Interviewer: The target is a CDI immunity protein domain-containing protein from Paenibacillaceae.

Target sequence: MNTVYDDKNKLILMYEEKGLEKGSVIDVLGDFVLEHDIVKVLEGFLNEYIERRDYMGVIYSDEYDVGDEGYFGENRVLFYYGVDDNYDIVSYKELYDYLQVACNFYIEKNSDKKDEINEYLLRIKSKYGIEE

Starting minibinder: MYEELVALRERVRARLHEKFREHGGEFRLIFSRTRVLLFQVGDYLRENPADSADEAEVAAYIAKLERAEAALEAL

The predicted pose of the binder on its target:
Amino acid sequence: MNTVYDDKNKLILMYEEKGLEKGSVIDVLGDFVLEHDIVKVLEGFLNEYIERRDYMGVIYSDEYDVGDEGYFGENRVLFYYGVDDNYDIVSYKELYDYLQVACNFYIEKNSDKKDEINEYLLRIKSKYGIEE
Amino acid sequence: MYEELVALRERVRARLHEKFREHGGEFRLIFSRTRVLLFQVGDYLRENPADSADEAEVAAYIAKLERAEAALEAL
């Protein structure tokens, strides 16, 4: 199954199997793994610097002060996607779980990148304070 | 007041997109603050129809959006 249509459906099924249902997160990460260099994407999450567009982006809550307009909670990451103002908010643990699925999907088609990707995932896990 | 909030949200949303494009998508806190505020107002409106919305809450969102609009216009 090598069509873009089949790839997207497979990724969606992988998220459903893990019980990860936040659609804006899935749509953003799906675009990243299907259309971008995964290493640059992972570096963006490691550095908390990910390009924002009018209708797609990632916002970390730590750029806010508590009480700022639009503050959405401590240690949270907001994903937005599409023209209908759809968004989802995740914890660092949730974000890591979504990243693992996207990376595993990418590795299935790019197995030569497996060690490099897993090294980045370990660094992100450590940065987010995830012990498991 | 409710209809005023609805109209204001759409006006501020349009200005955000105009200013964001005008500044080339620059990383500035005013853009992310305004965007998420618009998302929060959108959720509020979906969850609170006009006949059940609390007037004090509506007024508070109007004030927040007016401050966001003023900050956008200052760019």

Designer: Every structure here, and every verdict on whether binding rises, falls or holds, is computed rather than measured.

Interviewer: The first mutant has glutamate in place of the binder's Arg28, and isoleucine in place of both Val36 and Leu37, all in helix 2. Arg28 has no steady contact, Val36 rests on the target's Gly70, Phe72 and Leu78, and Leu37 grazes Gly70. How would you describe the impact on binding?

Designer: Positive, by prediction, so this becomes the parent. Glu28 forms a salt bridge with the target's Arg52 and a hydrogen bond with Tyr49. Ile36 trades Leu78 for Ile59 and Tyr64, and Ile37 meets Glu69. An acid facing arginine and fuller hydrophobic packing could both help, but their shares can't be separated.

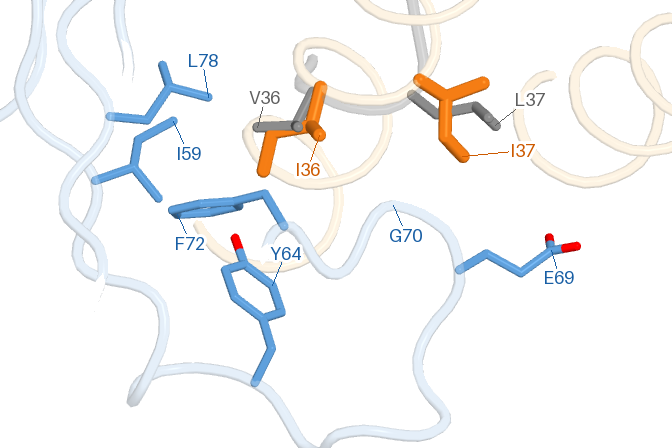
Isoleucine in place of Val36 and Leu37 near the target's Ile59, Tyr64, Glu69 and Phe72, with old side chains gray, new ones orange and target residues blue. In every panel, a dashed line is a polar contact in that particular model; the text goes by what most predictions agree on, which may be fewer bonds.

Interviewer: Next come tryptophan in place of Ser32 and glutamine in place of Phe39. The serine hydrogen-bonds to the target's Arg52 and touches Ile59, while the phenylalanine lies against Leu78, Tyr80, Asp85 and Tyr87. Does the binder attach better?

Designer: No, it is predicted to attach far less well, with no reliable placement on the target. Tryptophan may crowd a tight spot, and polar glutamine may suit the largely hydrophobic patch poorly.

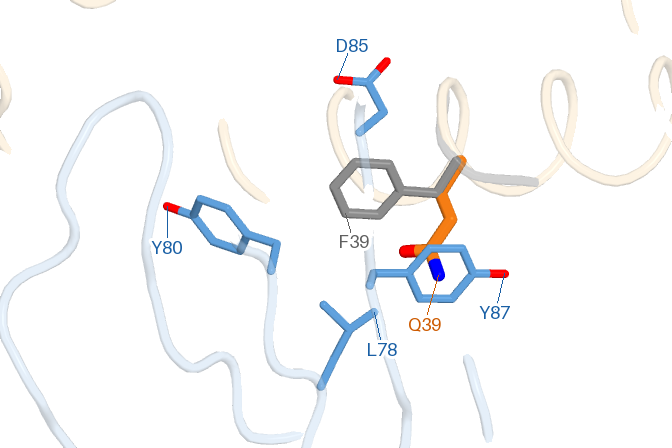
Glutamine in place of Phe39, laid onto the parent's pose beside the target's Leu78, Tyr80, Asp85 and Tyr87.

Interviewer: Now glutamine in place of Phe39 comes with serine in place of Asp43, which hydrogen-bonds to and rests on the target's Tyr87. Does that weaken binding?

Designer: Yes, severely in the prediction, and the pose is again uncertain. Both original side chains meet Tyr87, so the pair may undermine that end of the interface.

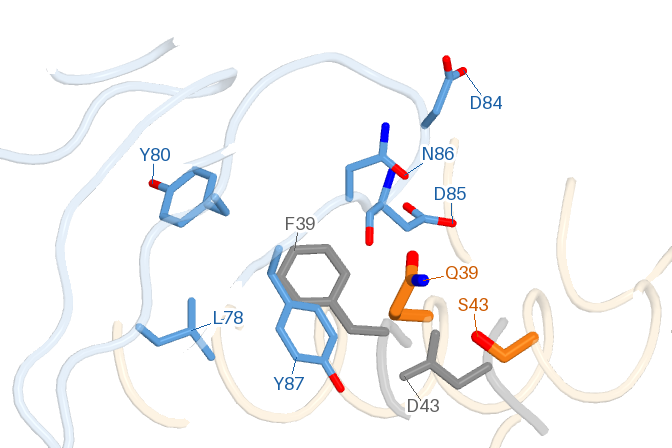
Glutamine in place of Phe39 and serine in place of Asp43, near the target's Leu78, Tyr80 and Tyr87.

Interviewer: Take histidine in place of Arg13 in helix 1, and tyrosine in place of Arg67 in helix 3. These arginines form salt bridges with the target's Asp85 and Glu69, respectively. Is this a gain-of-binding mutant?

Designer: No, it is expected to lose binding. His13 hydrogen-bonds to Asp85 and Tyr67 leans on Glu69, but both salt bridges are gone. Those acids probably prefer positively charged partners.

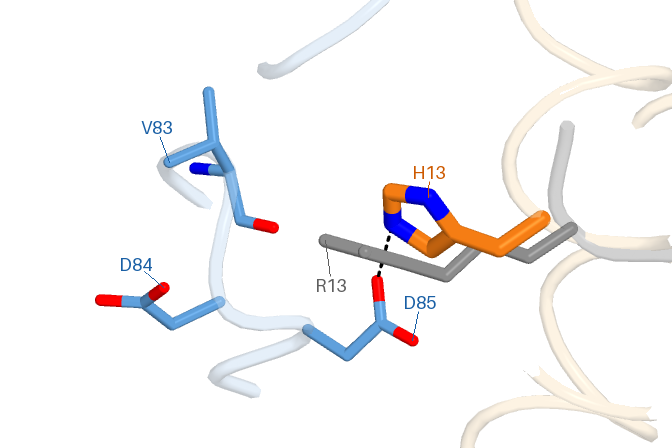
Histidine in place of Arg13, with the target's Val83, Asp84 and Asp85.

Interviewer: With methionine in place of Phe39 and glutamate in place of Asp43, the two residues that meet the target's Tyr87, does the binder hold on more tightly?

Designer: Seemingly not; its modelled grip loosens. Both positions keep their partners, though the binder's Ile37 leaves the target's Glu69. The contacts explain little, but flexible chains may fit less snugly than a ring and a short acid.

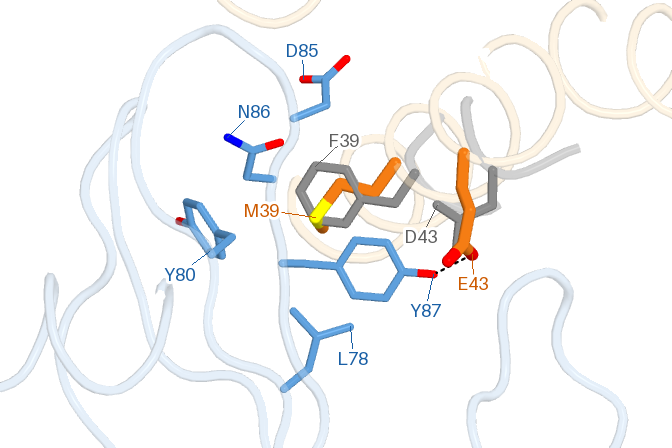
Methionine in place of Phe39 and glutamate in place of Asp43, near the target's Leu78, Tyr80 and Tyr87.

Interviewer: Arg9 has a salt bridge to the target's Asp85, and Arg33 has one to Asp68 while touching Glu69. What is the impact of phenylalanine in place of Arg9 and lysine in place of Arg33?

Designer: Negative, the prediction says. Phe9 hardly reaches Asp85, while Lys33 keeps the Asp68 bridge and settles against Tyr64. The missing charge at position 9 is a plausible cause, though the binder's Ser32 also switches its hydrogen bond from the target's Arg52 to Tyr64.

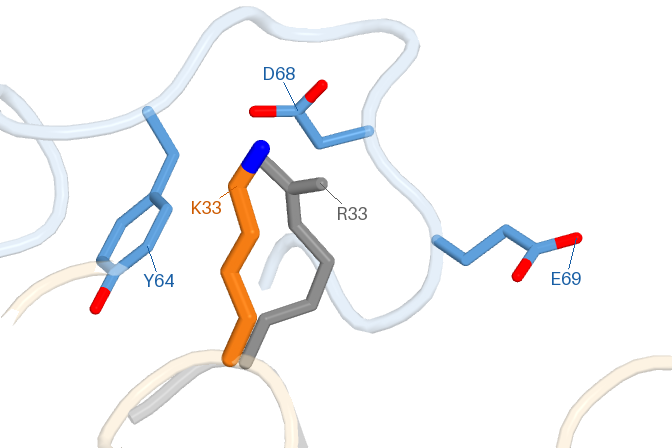
Lysine in place of Arg33, with the target's Tyr64, Asp68 and Glu69.

Interviewer: Consider tyrosine in place of Glu28 and tryptophan in place of Ser32. Both current residues bond to the target's Arg52, and Glu28 to Tyr49 too. Is attachment better?

Designer: No, it is computed to be much poorer, without a dependable pose. Two bulky rings a helical turn apart may not fit, and the charge pairing with Arg52 is no longer possible.

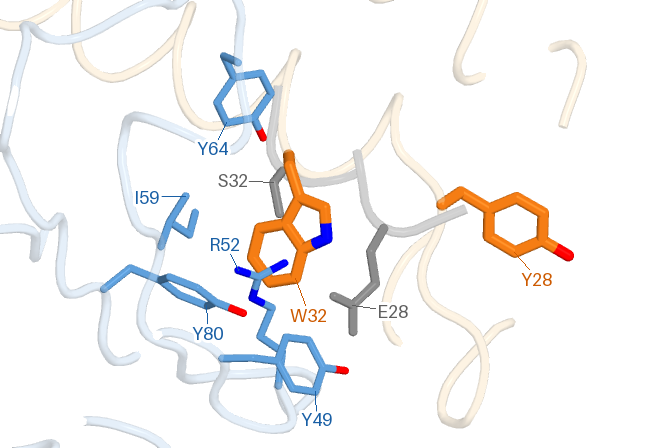
Tyrosine in place of Glu28 and tryptophan in place of Ser32, near the target's Tyr49, Arg52 and Ile59.

Interviewer: His17 hydrogen-bonds to the target's Asp54 and rests against it and Tyr55. Does glutamine in place of His17, with aspartate in place of Glu28, the partner of Tyr49 and Arg52, weaken binding?

Designer: Yes, the predicted loss is large. Gln17 finds no lasting partner, and Asp28 keeps the Arg52 bridge but loses Tyr49. Histidine's ring and glutamate's extra reach may both matter.

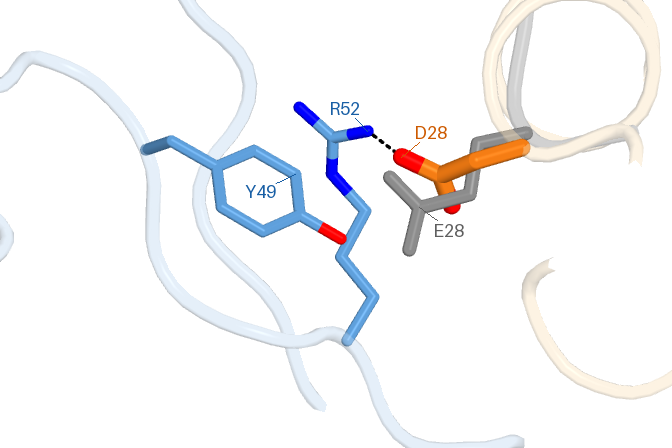
Aspartate in place of Glu28, with the target's Tyr49 and Arg52.

Interviewer: Next are tyrosine in place of Arg9, which pairs with the target's Asp85, and lysine in place of Ile36, which sits among Ile59, Tyr64, Gly70 and Phe72. Should we count this as a gain?

Designer: No, it loses heavily in the prediction, and no convincing pose emerges. Burying a charge among hydrophobic residues is probably costly, on top of removing the charge that faces Asp85.

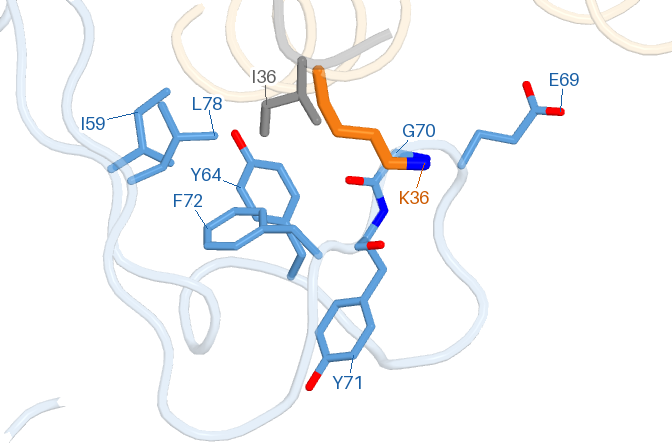
Lysine in place of Ile36, laid onto the parent's pose among the target's Ile59, Tyr64, Gly70 and Phe72.

Interviewer: Suppose lysine goes in place of both Arg13 and Leu29. Arg13 bridges to the target's Asp85, and Leu29 lies on Tyr64 and bonds to it through the backbone. Is the hold tighter?

Designer: Seemingly yes, as modelled, and this is the new parent. Lys13 keeps the bridge and adds a hydrogen bond to the backbone of the target's Val83. Lys29 keeps Tyr64 and adds one to the backbone of Glu63. Lysine's stem can pack while its tip donates hydrogen bonds, which may explain the gain.

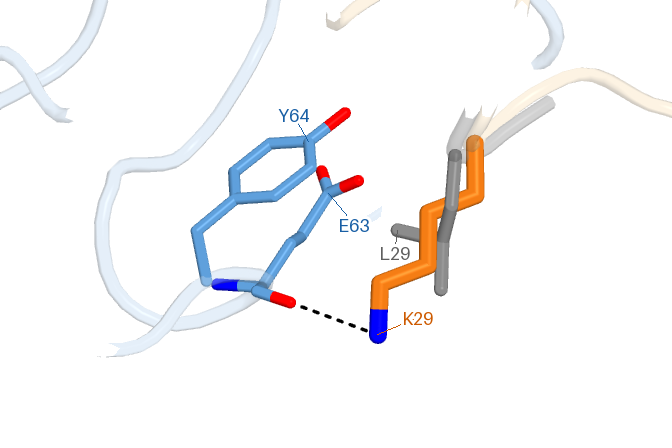
Lysine in place of Leu29, with the target's Glu63 and Tyr64.

Interviewer: Now we have leucine in place of Phe20, asparagine in place of Gln40 and proline in place of Asp43. The originals touch the target's Arg53 and Asp54, its Gly70, and its Tyr87, respectively. What is the impact?

Designer: Strongly negative, by prediction, with no trustworthy pose. Proline may distort helix 2 and cannot make aspartate's hydrogen bond, but the two smaller side chains could also contribute.

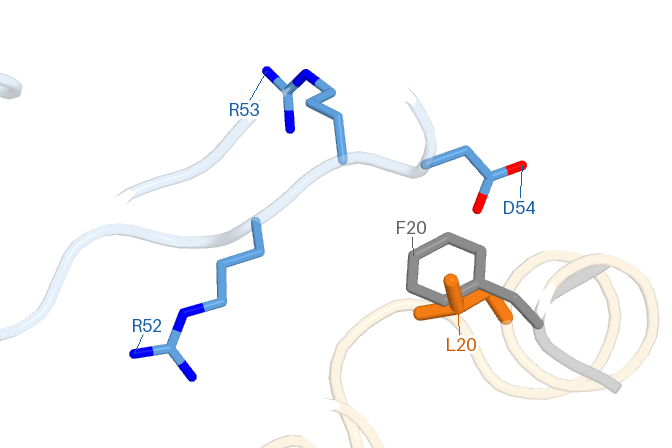
Leucine in place of Phe20, with the target's Arg52, Arg53 and Asp54.

Interviewer: Lys29 engages the target's Glu63 and Tyr64, and Phe39 its Leu78, Tyr80, Asp85 and Tyr87. With arginine in place of Lys29 and tyrosine in place of Phe39, does the binder attach better?

Designer: Yes, it is predicted to, and this becomes the parent. Both positions keep the same partners and the binder's Gln40 loses the target's Gly70, so the contacts don't explain the improvement.

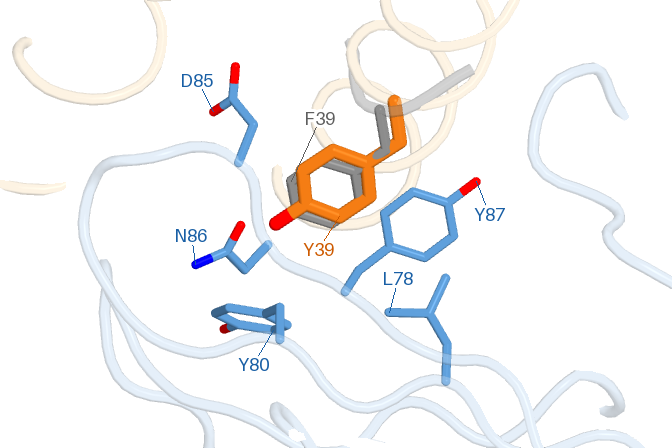
Tyrosine in place of Phe39, with the target's Leu78, Tyr80, Asp85 and Tyr87.

Interviewer: Phe20 rests on the target's Arg53 and Asp54, and Lys64 on its Glu69. Do lysine in place of Phe20 and arginine in place of Lys64 weaken binding?

Designer: Yes, they are expected to. Lys20 gains a salt bridge to Asp54, but the binder's Arg35 loses its own and His17 stops packing there. Arg64 only brushes Glu69. The new bridge may merely displace an existing one while sacrificing the ring's packing.

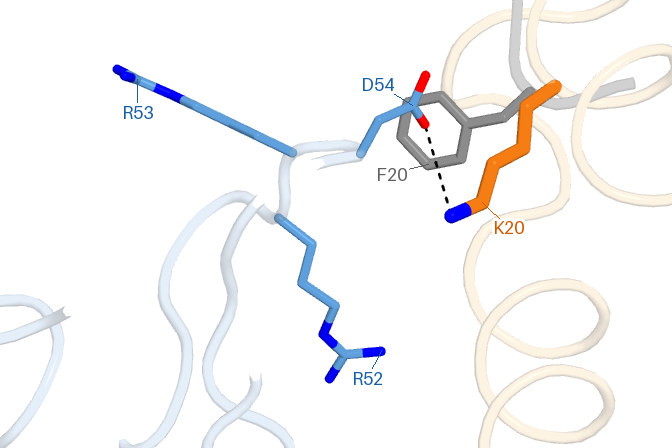
Lysine in place of Phe20, with the target's Arg52, Arg53 and Asp54.

Interviewer: Take aspartate in place of Arg29, beside the target's Glu63 and Tyr64, and phenylalanine in place of Tyr39, on the patch around its Tyr80. Does this mutant gain binding?

Designer: No, the computed binding drops. Phe39 keeps the same partners, but Asp29 loses the hydrogen bonds and scarcely meets Tyr64. A short acid probably lacks the reach and may be repelled by Glu63.

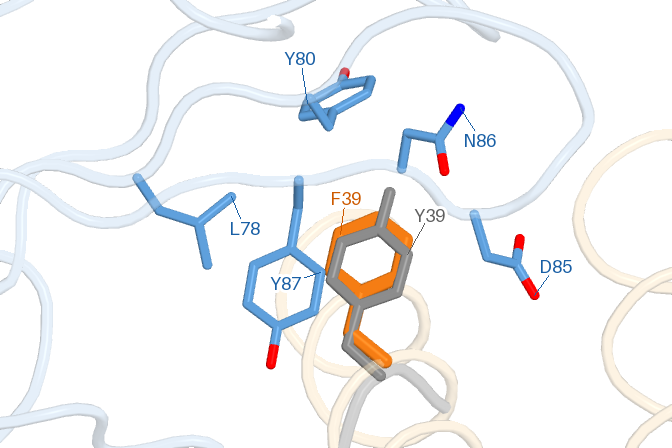
Phenylalanine in place of Tyr39, with the target's Leu78, Tyr80, Asp85 and Tyr87.

Interviewer: What about phenylalanine in place of Tyr39 with lysine in place of Phe20, the ring on the target's Arg53 and Asp54? Does it hold more tightly?

Designer: Seemingly not; the predicted grip loosens greatly. Phe39 packs as before, but Lys20 only hydrogen-bonds to the backbone of the target's Arg52. The binder's His17 loses its bond to Asp54, and Glu28 loses Tyr49. The ring at position 20 may steady this whole region.

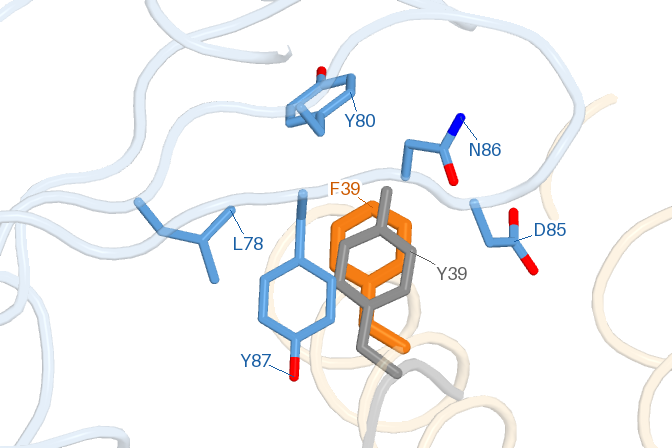
Phenylalanine in place of Tyr39, beside the target's Leu78, Tyr80 and Tyr87.

Interviewer: Here are lysine in place of Arg29, valine in place of Ile30 and phenylalanine in place of Tyr39. Arg29 bonds to the target's Glu63 and Tyr64, Ile30 has no steady contact, and Tyr39 covers the Tyr80 patch. What is the impact?

Designer: Negative, as modelled. Lys29 rests on Tyr64 without the hydrogen bonds, Val30 stays off the target, and Phe39 keeps its partners. This is the previous parent plus Val30, and lysine made those bonds there, so valine may contribute indirectly.

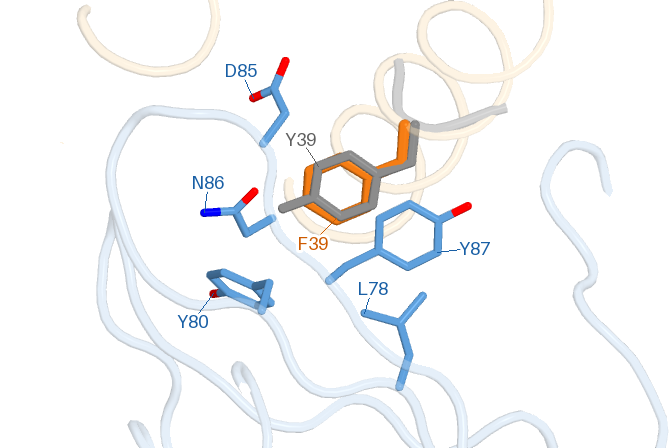
Phenylalanine in place of Tyr39, near the target's Tyr80, Asp85 and Tyr87.

Interviewer: Phe31 has no lasting contact with the target. With leucine in place of Phe31, and phenylalanine in place of Tyr39 on that same patch, is attachment better?

Designer: No, it is predicted to be about as before, so the parent stays. Leu31 makes no steady contact either, and Phe39 packs like tyrosine. The hydroxyl seems dispensable here, hinting that Arg29 mattered more in the earlier gain.

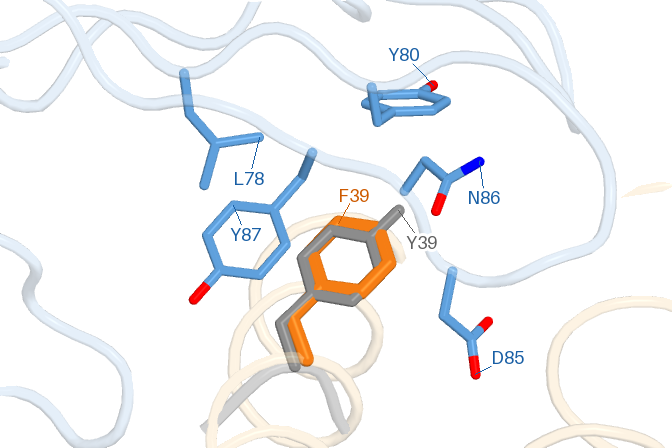
Phenylalanine in place of Tyr39, against the target's Leu78, Tyr80 and Tyr87.

Interviewer: Now combine lysine in place of Phe20, phenylalanine in place of Tyr39 and arginine in place of Lys64. The originals meet the target's Arg53 and Asp54, its Tyr80 patch, and its Glu69. Is binding weakened?

Designer: Yes, greatly, by prediction. Lys20 bonds to the backbone of the target's Arg52, Phe39 keeps its partners, Arg64 grazes Glu69, and the binder's Glu28 loses Tyr49. Every Lys20 mutant falls behind, but the one retaining Tyr39 falls less, so the hydroxyl may help in that setting.

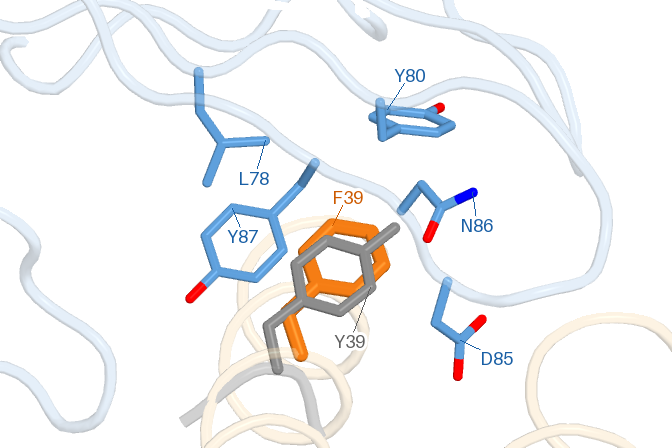
Phenylalanine in place of Tyr39, among the target's Leu78, Tyr80, Asp85 and Tyr87.

Interviewer: Glu28 holds the target's Tyr49 and Arg52, and Ile36 sits on Tyr64, Gly70 and Phe72. Do proline in place of Glu28 and valine in place of Ile36 make a gain-of-binding mutant?

Designer: No, the computed loss is large. Pro28 has no steady partner, and Val36 trades Tyr64 for Leu78. The binder's Arg29 and Arg33 also lose their backbone bonds to Tyr64, suggesting that the start of helix 2 is less well anchored.

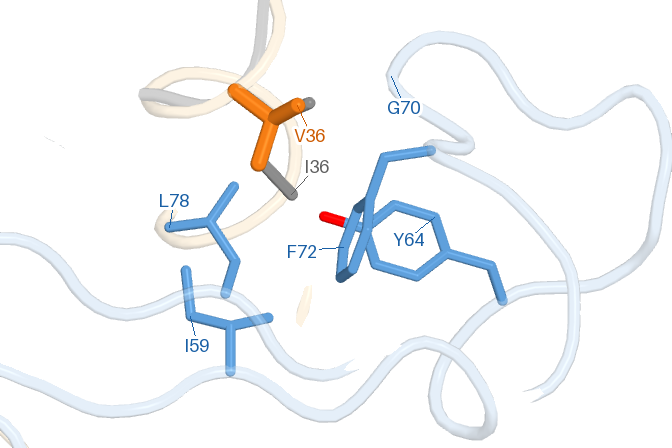
Valine in place of Ile36, with the target's Ile59, Tyr64, Gly70, Phe72 and Leu78.

Interviewer: Which design comes out best overall?

Designer: The current parent, which carries Lys13, Glu28, Arg29, Ile36, Ile37 and Tyr39. It is predicted to bind far better than the start, with a confidently modelled interface.

Final sequence: MYEELVALRERVKARLHEKFREHGGEFERIFSRTRIILYQVGDYLRENPADSADEAEVAAYIAKLERAEAALEAL

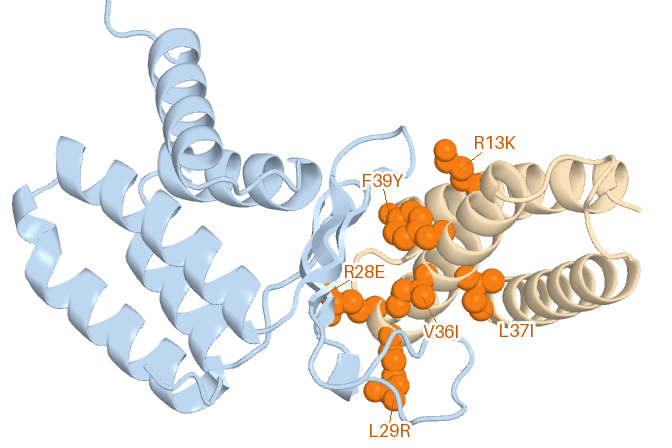
The whole final complex, with the target pale blue, the binder pale orange and side chains that differ from the start as orange spheres.

Interviewer: So what does this target want from a binder?

Designer: The predictions favor hydrophobic packing along helix 2, ringed by matched charges. In the middle, they favor the binder's Ile36 against the target's Tyr64 and Phe72, an aromatic ring at 39 against Leu78, Tyr80 and Tyr87, and a small serine at 32. Glutamate at 28 reaches the target's Tyr49 and Arg52, a long basic residue at 29 meets Glu63 and Tyr64, and aspartate at 43 bonds to Tyr87.

Around these, they favor positive side chains at binder positions 9 and 13 for the target's Asp85, at 33 for Asp68, at 35 for Asp54 and at 67 for Glu69, plus the rings of His17 and Phe20 beside Asp54.

Since the substitutions come in groups, individual blame is an inference. Still, the predictions argue against bulk at 32, charge at 36, glutamine at 39, lysine at 20, an acid at 29, proline at 28 or 43, and giving up salt bridges to the target's acids.